The target is a bacterial cupin type-2 domain-containing protein.

Target sequence: MAHDDVPVVTRAGEEDRSTGQSGGAIRISGVSIQHTPATKLWFGQVSNSPGYRSFPHHHGEAETGGYVLRGKGRIYFGEGYRQWLDMSEGDWVFVPPFMPHVEANMSTTDDLVWLTARTPENIVVNLDDVDDDTLEGYARA

Starting antibody Fv, with heavy (HC) and light (LC) chains: VH: EVQLVESGGGLVQPGGSLRLSCAASGFPFRPRRMNWVRQAPGKGLEWVSWISYDSEYIYYADSVKGRFTISRDNAKNSLSLQMNSLRDEDTAVYYCARNINQEDFNDMDVWGQGTTVTVSS VL: DIQMTQSPSSVSASVGDRVTITCRASQGIGRSLAWYQQKPGKAPKFLIYAASRLQSGVPSRFSGSGSGTDFTLTISSLQPEDFATYYCLQTKSDPYTFGGGTKVEIK

In silico complex, binder last:
Amino acid sequence: MAHDDVPVVTRAGEEDRSTGQSGGAIRISGVSIQHTPATKLWFGQVSNSPGYRSFPHHHGEAETGGYVLRGKGRIYFGEGYRQWLDMSEGDWVFVPPFMPHVEANMSTTDDLVWLTARTPENIVVNLDDVDDDTLEGYARA
Amino acid sequence: EVQLVESGGGLVQPGGSLRLSCAASGFPFRPRRMNWVRQAPGKGLEWVSWISYDSEYIYYADSVKGRFTISRDNAKNSLSLQMNSLRDEDTAVYYCARNINQEDFNDMDVWGQGTTVTVSS
Amino acid sequence: DIQMTQSPSSVSASVGDRVTITCRASQGIGRSLAWYQQKPGKAPKFLIYAASRLQSGVPSRFSGSGSGTDFTLTISSLQPEDFATYYCLQTKSDPYTFGGGTKVEIK
Repeated sequence: MAHDDVPVVTRAGEEDRSTGQSGGAIRISGVSIQHTPATKLWFGQVSNSPGYRSFPHHHGEAETGGYVLRGKGRIYFGEGYRQWLDMSEGDWVFVPPFMPHVEANMSTTDDLVWLTARTPENIVVNLDDVDDDTLEGYARA
Repeated sequence: EVQLVESGGGLVQPGGSLRLSCAASGFPFRPRRMNWVRQAPGKGLEWVSWISYDSEYIYYADSVKGRFTISRDNAKNSLSLQMNSLRDEDTAVYYCARNINQEDFNDMDVWGQGTTVTVSS
Repeated sequence: DIQMTQSPSSVSASVGDRVTITCRASQGIGRSLAWYQQKPGKAPKFLIYAASRLQSGVPSRFSGSGSGTDFTLTISSLQPEDFATYYCLQTKSDPYTFGGGTKVEIK
């Protein structure tokens, strides 16, 4: 069988941290193919330091859902990344398949912390970078 | 076309130094973790080192720690391996390899053709 | 360090045969296991990641399975172009470690 017949609990503090970490983003995995029986779901927590932004990217066929636990973020998208939507504590976020975007912590002093889920797997396809000046309202810390 | 091209291999005496380079093209280089992997003649594969996109995190195999230095120049899309205090057992084909584009995994999806280092008196 | 024990070290088989290669980790690695194919004089070719997911362009006769410590690569119907040495790789923890390789020879 592809899955165990019983639920599994990943205890707080025992999340999988073996994934690559970048200087401005910490990702911990609570549910993934790596350390649970899951085969179609990734679910984890992302912490973005003040002034962090991602490279432009999309998630291939994967759909992404998010929930902001703390802080203020922005997702840039569309032609030239000229469109954007803010997200703050308590907000829910959806990013469709193949959608090029940049996420940013809009604070230069506070962390952005959010939960993310991605199906069917945690895919990242990096795209060419942009200048910070392209991103309306973004300030590097 | 995605390409990784290694250069800088050659013949060197024990105790000598050599610098390998890897030129990357056809993909966004900066966001990708990069690796060196080697293969001694007639032997299996041995991972040597990786470096994060911003050079903030770097790991080495114990067999090379303190003697080899991995580095990258994101402006030039290049990866380097400085090899000092070379030993006979460092003789190998050295491959440059990039990480798969999956944040949960660190497998290497694209490899160069390799450059040969021979350490011999 | 996580040791990867690969068996058999070599196998001779005929075109059309089913070939099974195993890889055992010295401790649990979940599904952080990849398979590579290497032909003489060439760089390794990436076949499988996450123990069972085929890389784009890999023929469907290749399959992988397993989790934890025991993993299998299967070639369902061996073809002449499958003559190569196969390596497993764990990337669960540093240092990354390869299995010792399995040489598949066409009889």

The site consists mostly of loops, including target stretches Ser18–Gly24, Ser32–Lys40 and Glu121–Leu127, along with Asp16, Phe55, Asp129 and the strand residues Arg27, Trp42 and Arg118. Numbering runs sequentially along each chain, and binder residues carry HC or LC.

All structures and binding effects here are model predictions, so experiments might show otherwise. Each variant is compared with the reference, the best design so far.

Problem: Is the HC R33K/E56Q variant predicted to bind worse than the starting design?

Solution: No, it is about equivalent, and the reference stays. HC Arg33 only grazes target Gly20 and Gln21, as HC Glu56 does Gly23, and neither replacement holds a steady contact. Both positions seem peripheral, although HC Asp54 gains a hydrogen bond to the target's Gly23 backbone.

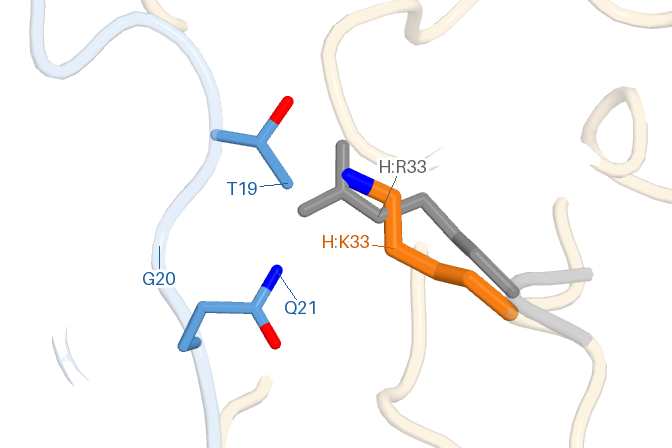
HC R33K, with the old side chain gray, the new one orange, and target Thr19, Gly20 and Gln21 blue. Only one of the repeated predictions is pictured each time, with dashes for its possible hydrogen bonds; the description keeps to bonds found in a majority of the models.

Problem: Is HC P28T/N101T/Q102G better, worse or the same as the reference?

Solution: Far worse, by prediction. In the reference, HC Pro28 rests on target Leu127, HC Gln102 rests on Ile123, and HC Asn101 hydrogen-bonds to Val124 and Asn126. The variant cannot be placed reliably. Disturbing three contacts along one target loop may be responsible, but no mutation is isolated.

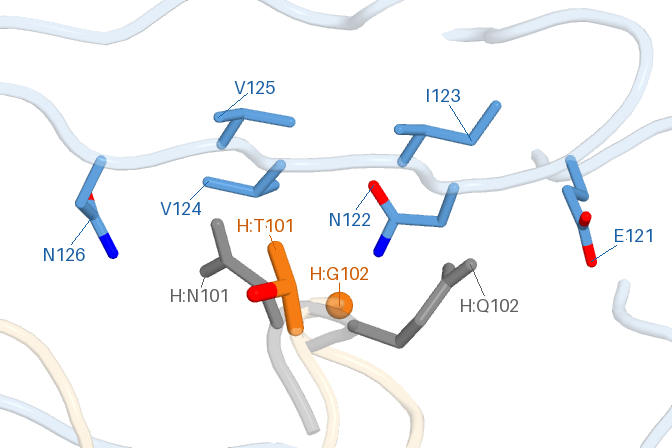
HC N101T/Q102G beside target Glu121 through Asn126.

Problem: Say we engineer in HC P31M. Gain, loss or no real change?

Solution: A predicted loss. HC Pro31 sits against target Phe55 and Asn126, and methionine yields no trustworthy binding geometry. Proline's compact, rigid ring probably fits this surface or shapes the binder loop better than a long, flexible side chain.

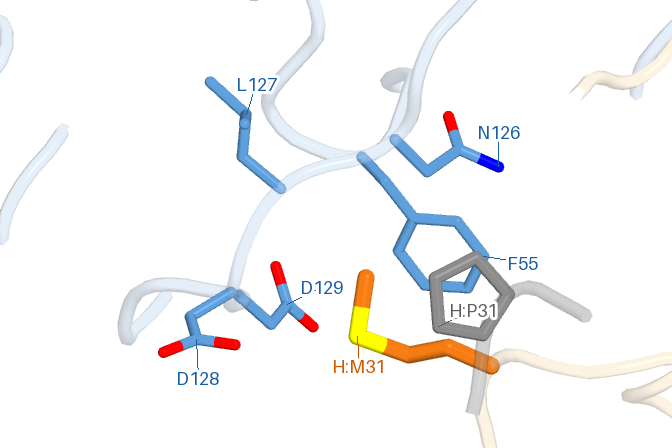
HC P31M near target Phe55 and Asn126 through Asp129.

Problem: Is HC E56R/LC R53I expected to bind worse than the reference?

Solution: Yes, far worse. LC Arg53 lies against target Ile33, hydrogen-bonds to the Thr39 backbone and forms a salt bridge with Glu121. The variant's placement is uncertain. Isoleucine cannot supply those polar contacts, a plausible cause, though the charge reversal at HC 56 may contribute.

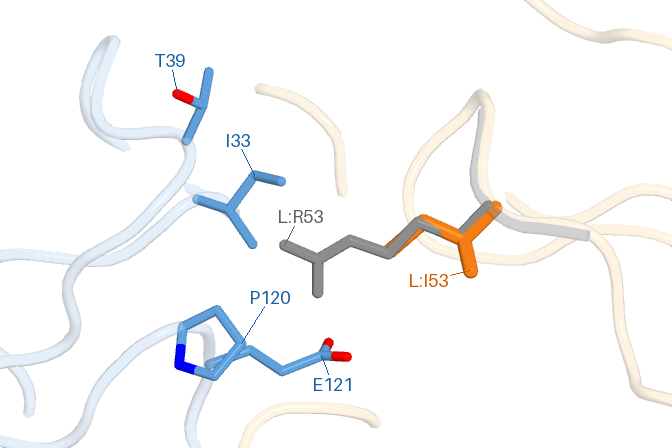
LC R53I with target Ile33, Thr39 and Glu121.

Problem: Does HC R30K bind better, worse or the same?

Solution: Better in the model, and it becomes the reference. Lysine keeps arginine's contact with target Phe55 but lacks its salt bridge to Asp129. Elsewhere, HC Glu103 gains a salt bridge to target Arg118 and a backbone hydrogen bond with Asn122, while HC Asn101 loses its bond to Asn126. The benefit may be indirect, since local contacts do not explain it.

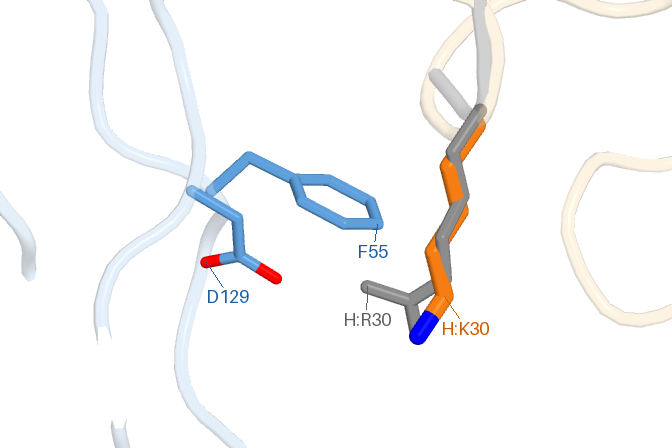
HC R30K beside target Phe55 and Asp129.

Problem: Suppose we introduce HC K30R/N101D. Gain, loss or no real change?

Solution: A computed loss. HC Arg30 recovers the bridge to target Asp129 and HC Asp101 adds hydrogen bonds to Asn126, but HC Glu103 loses its backbone bond with Asn122. Undoing the previous improvement could suffice to explain this, leaving aspartate's own effect unclear.

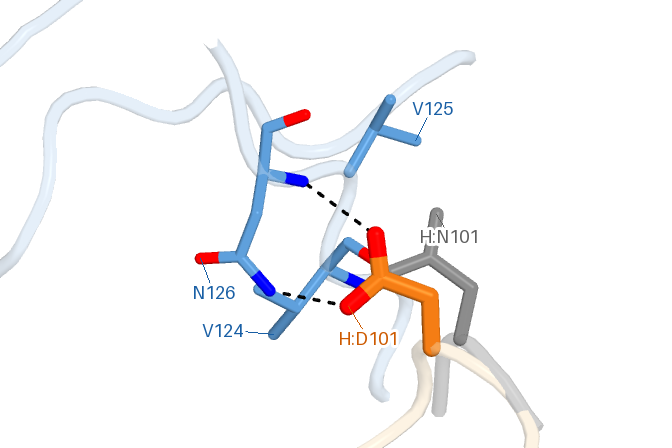
HC N101D with target Val124, Val125 and Asn126.

Problem: Is HC D104G predicted to bind worse than the reference?

Solution: Yes, it is worse. HC Asp104 nestles against target Trp42 and Asn122 and hydrogen-bonds to both, whereas glycine keeps only the backbone bond to Gln34. The bridge from HC Glu103 to target Arg118 also disappears. New contacts by neighboring residues apparently cannot replace this polar anchor.

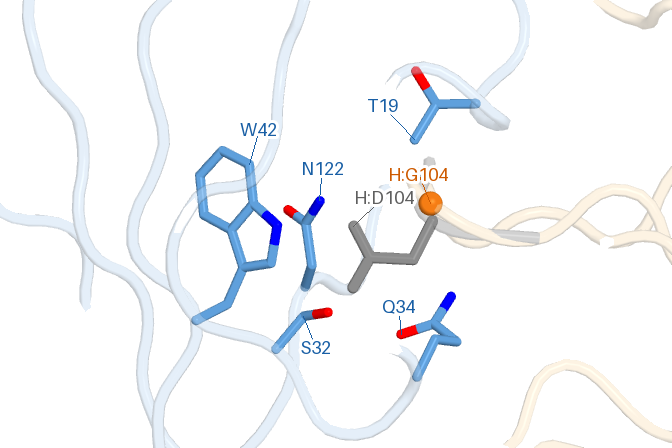
HC D104G among target Gln34, Trp42 and Asn122.

Problem: Is HC P28T/Q102S better, worse or the same?

Solution: Worse, by prediction. HC Thr28 trades proline's packing against target Asn126 and Leu127 for a hydrogen bond to Asp128. HC Ser102 trades contact with target Ile123 for a bond to the Asn122 backbone, while HC Glu103 loses its own bond there. Together, the small polar side chains seem poor substitutes for packing.

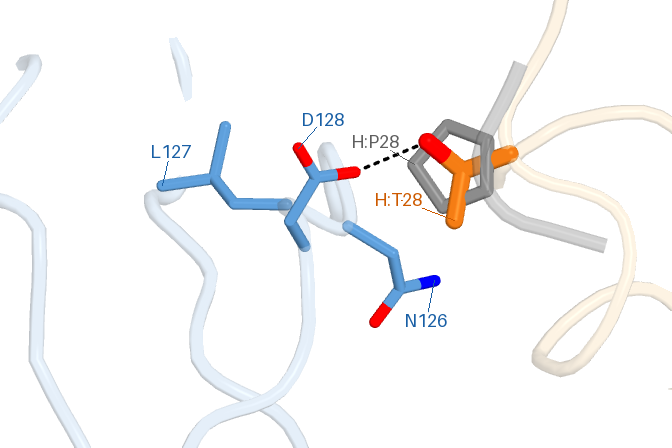
HC P28T near target Asn126, Leu127 and Asp128.

Problem: Say we combine HC P31M/N101L with LC G30K. Gain, loss or no real change?

Solution: A large predicted loss, with no dependable complex to inspect. HC P31M, already unfavorable alone, again removes the proline beside target Phe55. HC Asn101 pairs backbones with target Val124 in the reference, and LC Gly30 merely brushes Gln34. The effects of replacing these two cannot be separated.

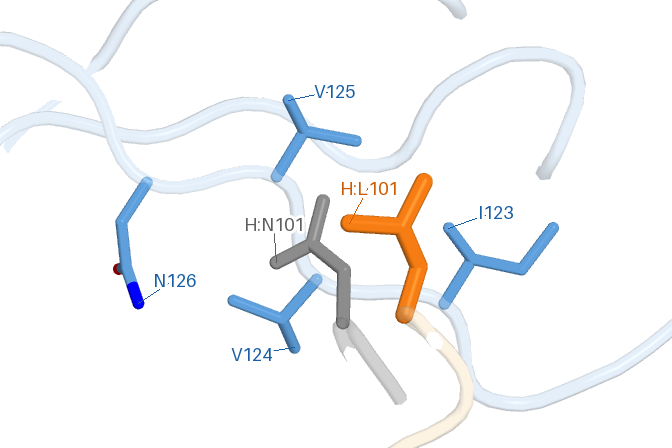
HC N101L beside target Ile123 through Asn126.

Problem: Is LC R31Y expected to bind worse than the reference?

Solution: Yes, it is worse. Tyrosine retains the packing against target Ile33 and Gln34 and the backbone pairing with Gln34, and adds contact with Pro37. However, arginine's hydrogen bonds to the target's Ile33 and Thr36 backbone vanish. A flexible, positively charged donor probably suits these carbonyls better than a stiff ring.

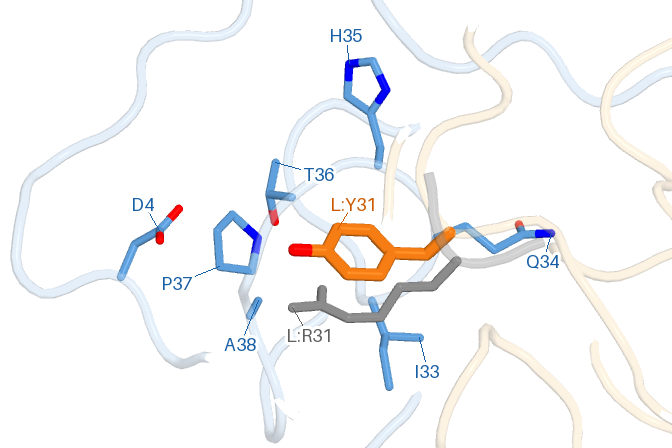
LC R31Y along target Ile33 through Ala38.

Problem: Is HC F105V/LC G30Y better, worse or the same?

Solution: Better in the model, and both mutations join the reference. HC Val105 keeps phenylalanine's contact with target Gln34 but not Ile33, while LC Tyr30 reaches His35, which glycine does not. HC Asp104 loses its hydrogen bond to target Trp42. The new aromatic contact may outweigh these losses, but neither mutation is tested alone.

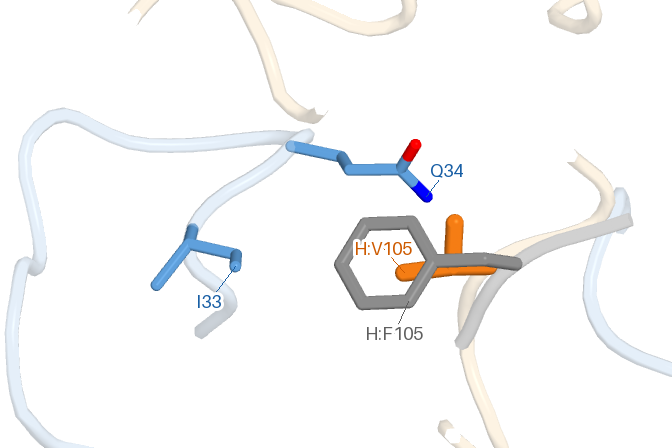
HC F105V beside target Ile33 and Gln34.

Problem: Suppose we make HC N101D/LC S32Y. Gain, loss or no real change?

Solution: A large computed loss. The binder shifts, and HC Asp101 forms a salt bridge with target Arg140 in place of asparagine's contacts with Ile123 and Val124. LC Tyr32 finds no steady partner, where serine skims target Asp16 and Gln34. HC Pro28, Glu103 and Asp104 also lose contacts. The added charge may favor a poorer placement.

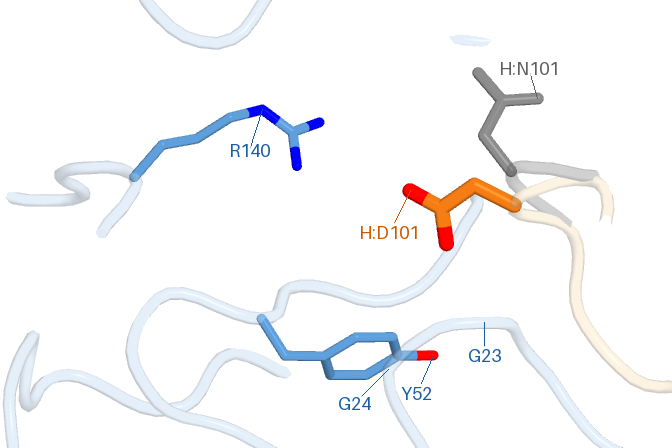
HC N101D with target Gly23, Gly24, Tyr52 and Arg140, the old binder overlaid on the new pose.

Problem: Is HC Y53V with LC R31K/S32Y predicted to bind worse than the reference?

Solution: No, it is better, and all three carry forward. LC Tyr32 now hydrogen-bonds to target Asp16 and lies against Asp16, Gln34 and His35. LC Lys31 bonds to the backbone of target Ile33 as well as Thr36. HC Val53 gives up tyrosine's packing against target Ser22 and Phe55, but HC Asp54 and HC Pro28 respectively take up those contacts, and HC Lys30 bridges to Asp129. Credit cannot be divided, though tyrosine's fit here casts suspicion on HC N101D in the previous variant.

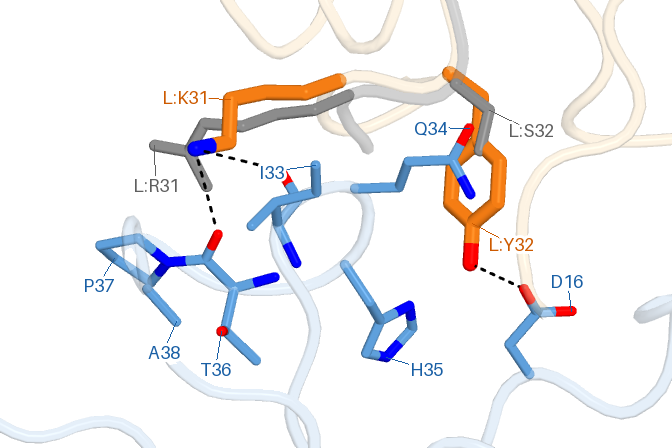
LC R31K/S32Y with target Asp16 and Ile33 through Ala38.

Problem: Is HC D54G/D107K better, worse or the same?

Solution: Far worse, by prediction. HC Gly54 loses aspartate's contact with target Ser22 and its hydrogen bond to the Gly23 backbone. HC Asp107 hardly reaches target Gln34, and lysine makes no lasting contact. HC Pro28 and HC Tyr57 also lose packing. The lost loop contacts, the more positive charge or both could be responsible.

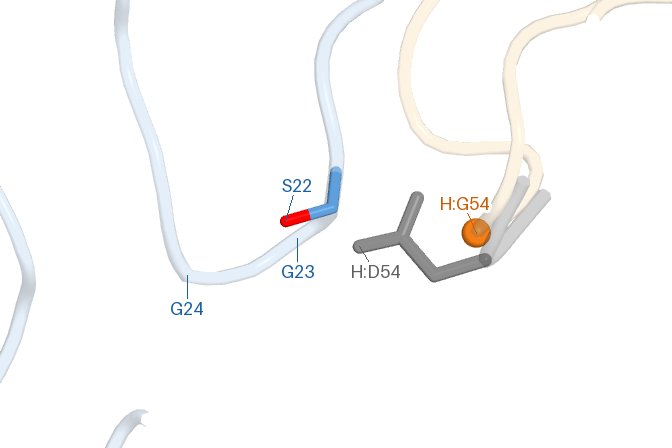
HC D54G beside target Ser22, Gly23 and Gly24.

Problem: Say we engineer in HC E103D/V105L. Gain, loss or no real change?

Solution: A predicted loss. HC Asp103 keeps the salt bridge to target Arg27 but loses the Arg118 bridge, the Val124 packing and the Asn122 backbone bond. HC Leu105 meets target Gln34 more fully than valine does. Aspartate's shorter reach is the likelier cause, although it is not isolated.

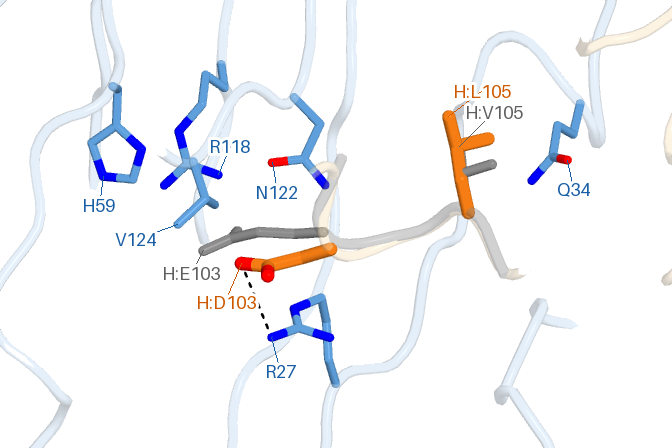
HC E103D/V105L among target Arg27, Gln34, Arg118, Asn122 and Val124.

The best design carries HC R30K/Y53V/F105V and LC G30Y/R31K/S32Y, and is predicted to bind far better than the start.

Final sequence: VH: EVQLVESGGGLVQPGGSLRLSCAASGFPFKPRRMNWVRQAPGKGLEWVSWISVDSEYIYYADSVKGRFTISRDNAKNSLSLQMNSLRDEDTAVYYCARNINQEDVNDMDVWGQGTTVTVSS VL: DIQMTQSPSSVSASVGDRVTITCRASQGIYKYLAWYQQKPGKAPKFLIYAASRLQSGVPSRFSGSGSGTDFTLTISSLQPEDFATYYCLQTKSDPYTFGGGTKVEIK

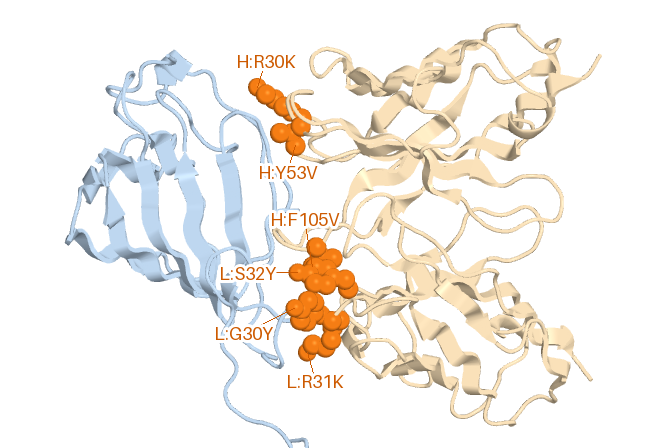
The final complex, with the target pale blue, the binder pale orange and mutated side chains as orange spheres.

For this target, the predictions favor an acidic HC CDR3 that follows the target's backbone. HC Asn101 pairs with Val124, HC Gln102 covers Ile123, HC Glu103 reaches both Arg27 and Arg118, and HC Asp104 sits against Trp42 and Asn122. They also favor prolines at HC 28 and 31 and lysine at HC 30 around target Phe55, with HC Asp54 at Ser22 and Gly23.

Along target Ile33–Thr39, the favored arrangement is a flexible, positive donor at LC 31 between two tyrosines, supported by LC Arg53. Changes to avoid are methionine at HC 31, glycine at HC 104 and tyrosine at LC 31. Combined mutations also argue, less directly, against shortening HC Glu103 or replacing HC Pro28, Asp54, Asn101, Gln102 or LC Arg53.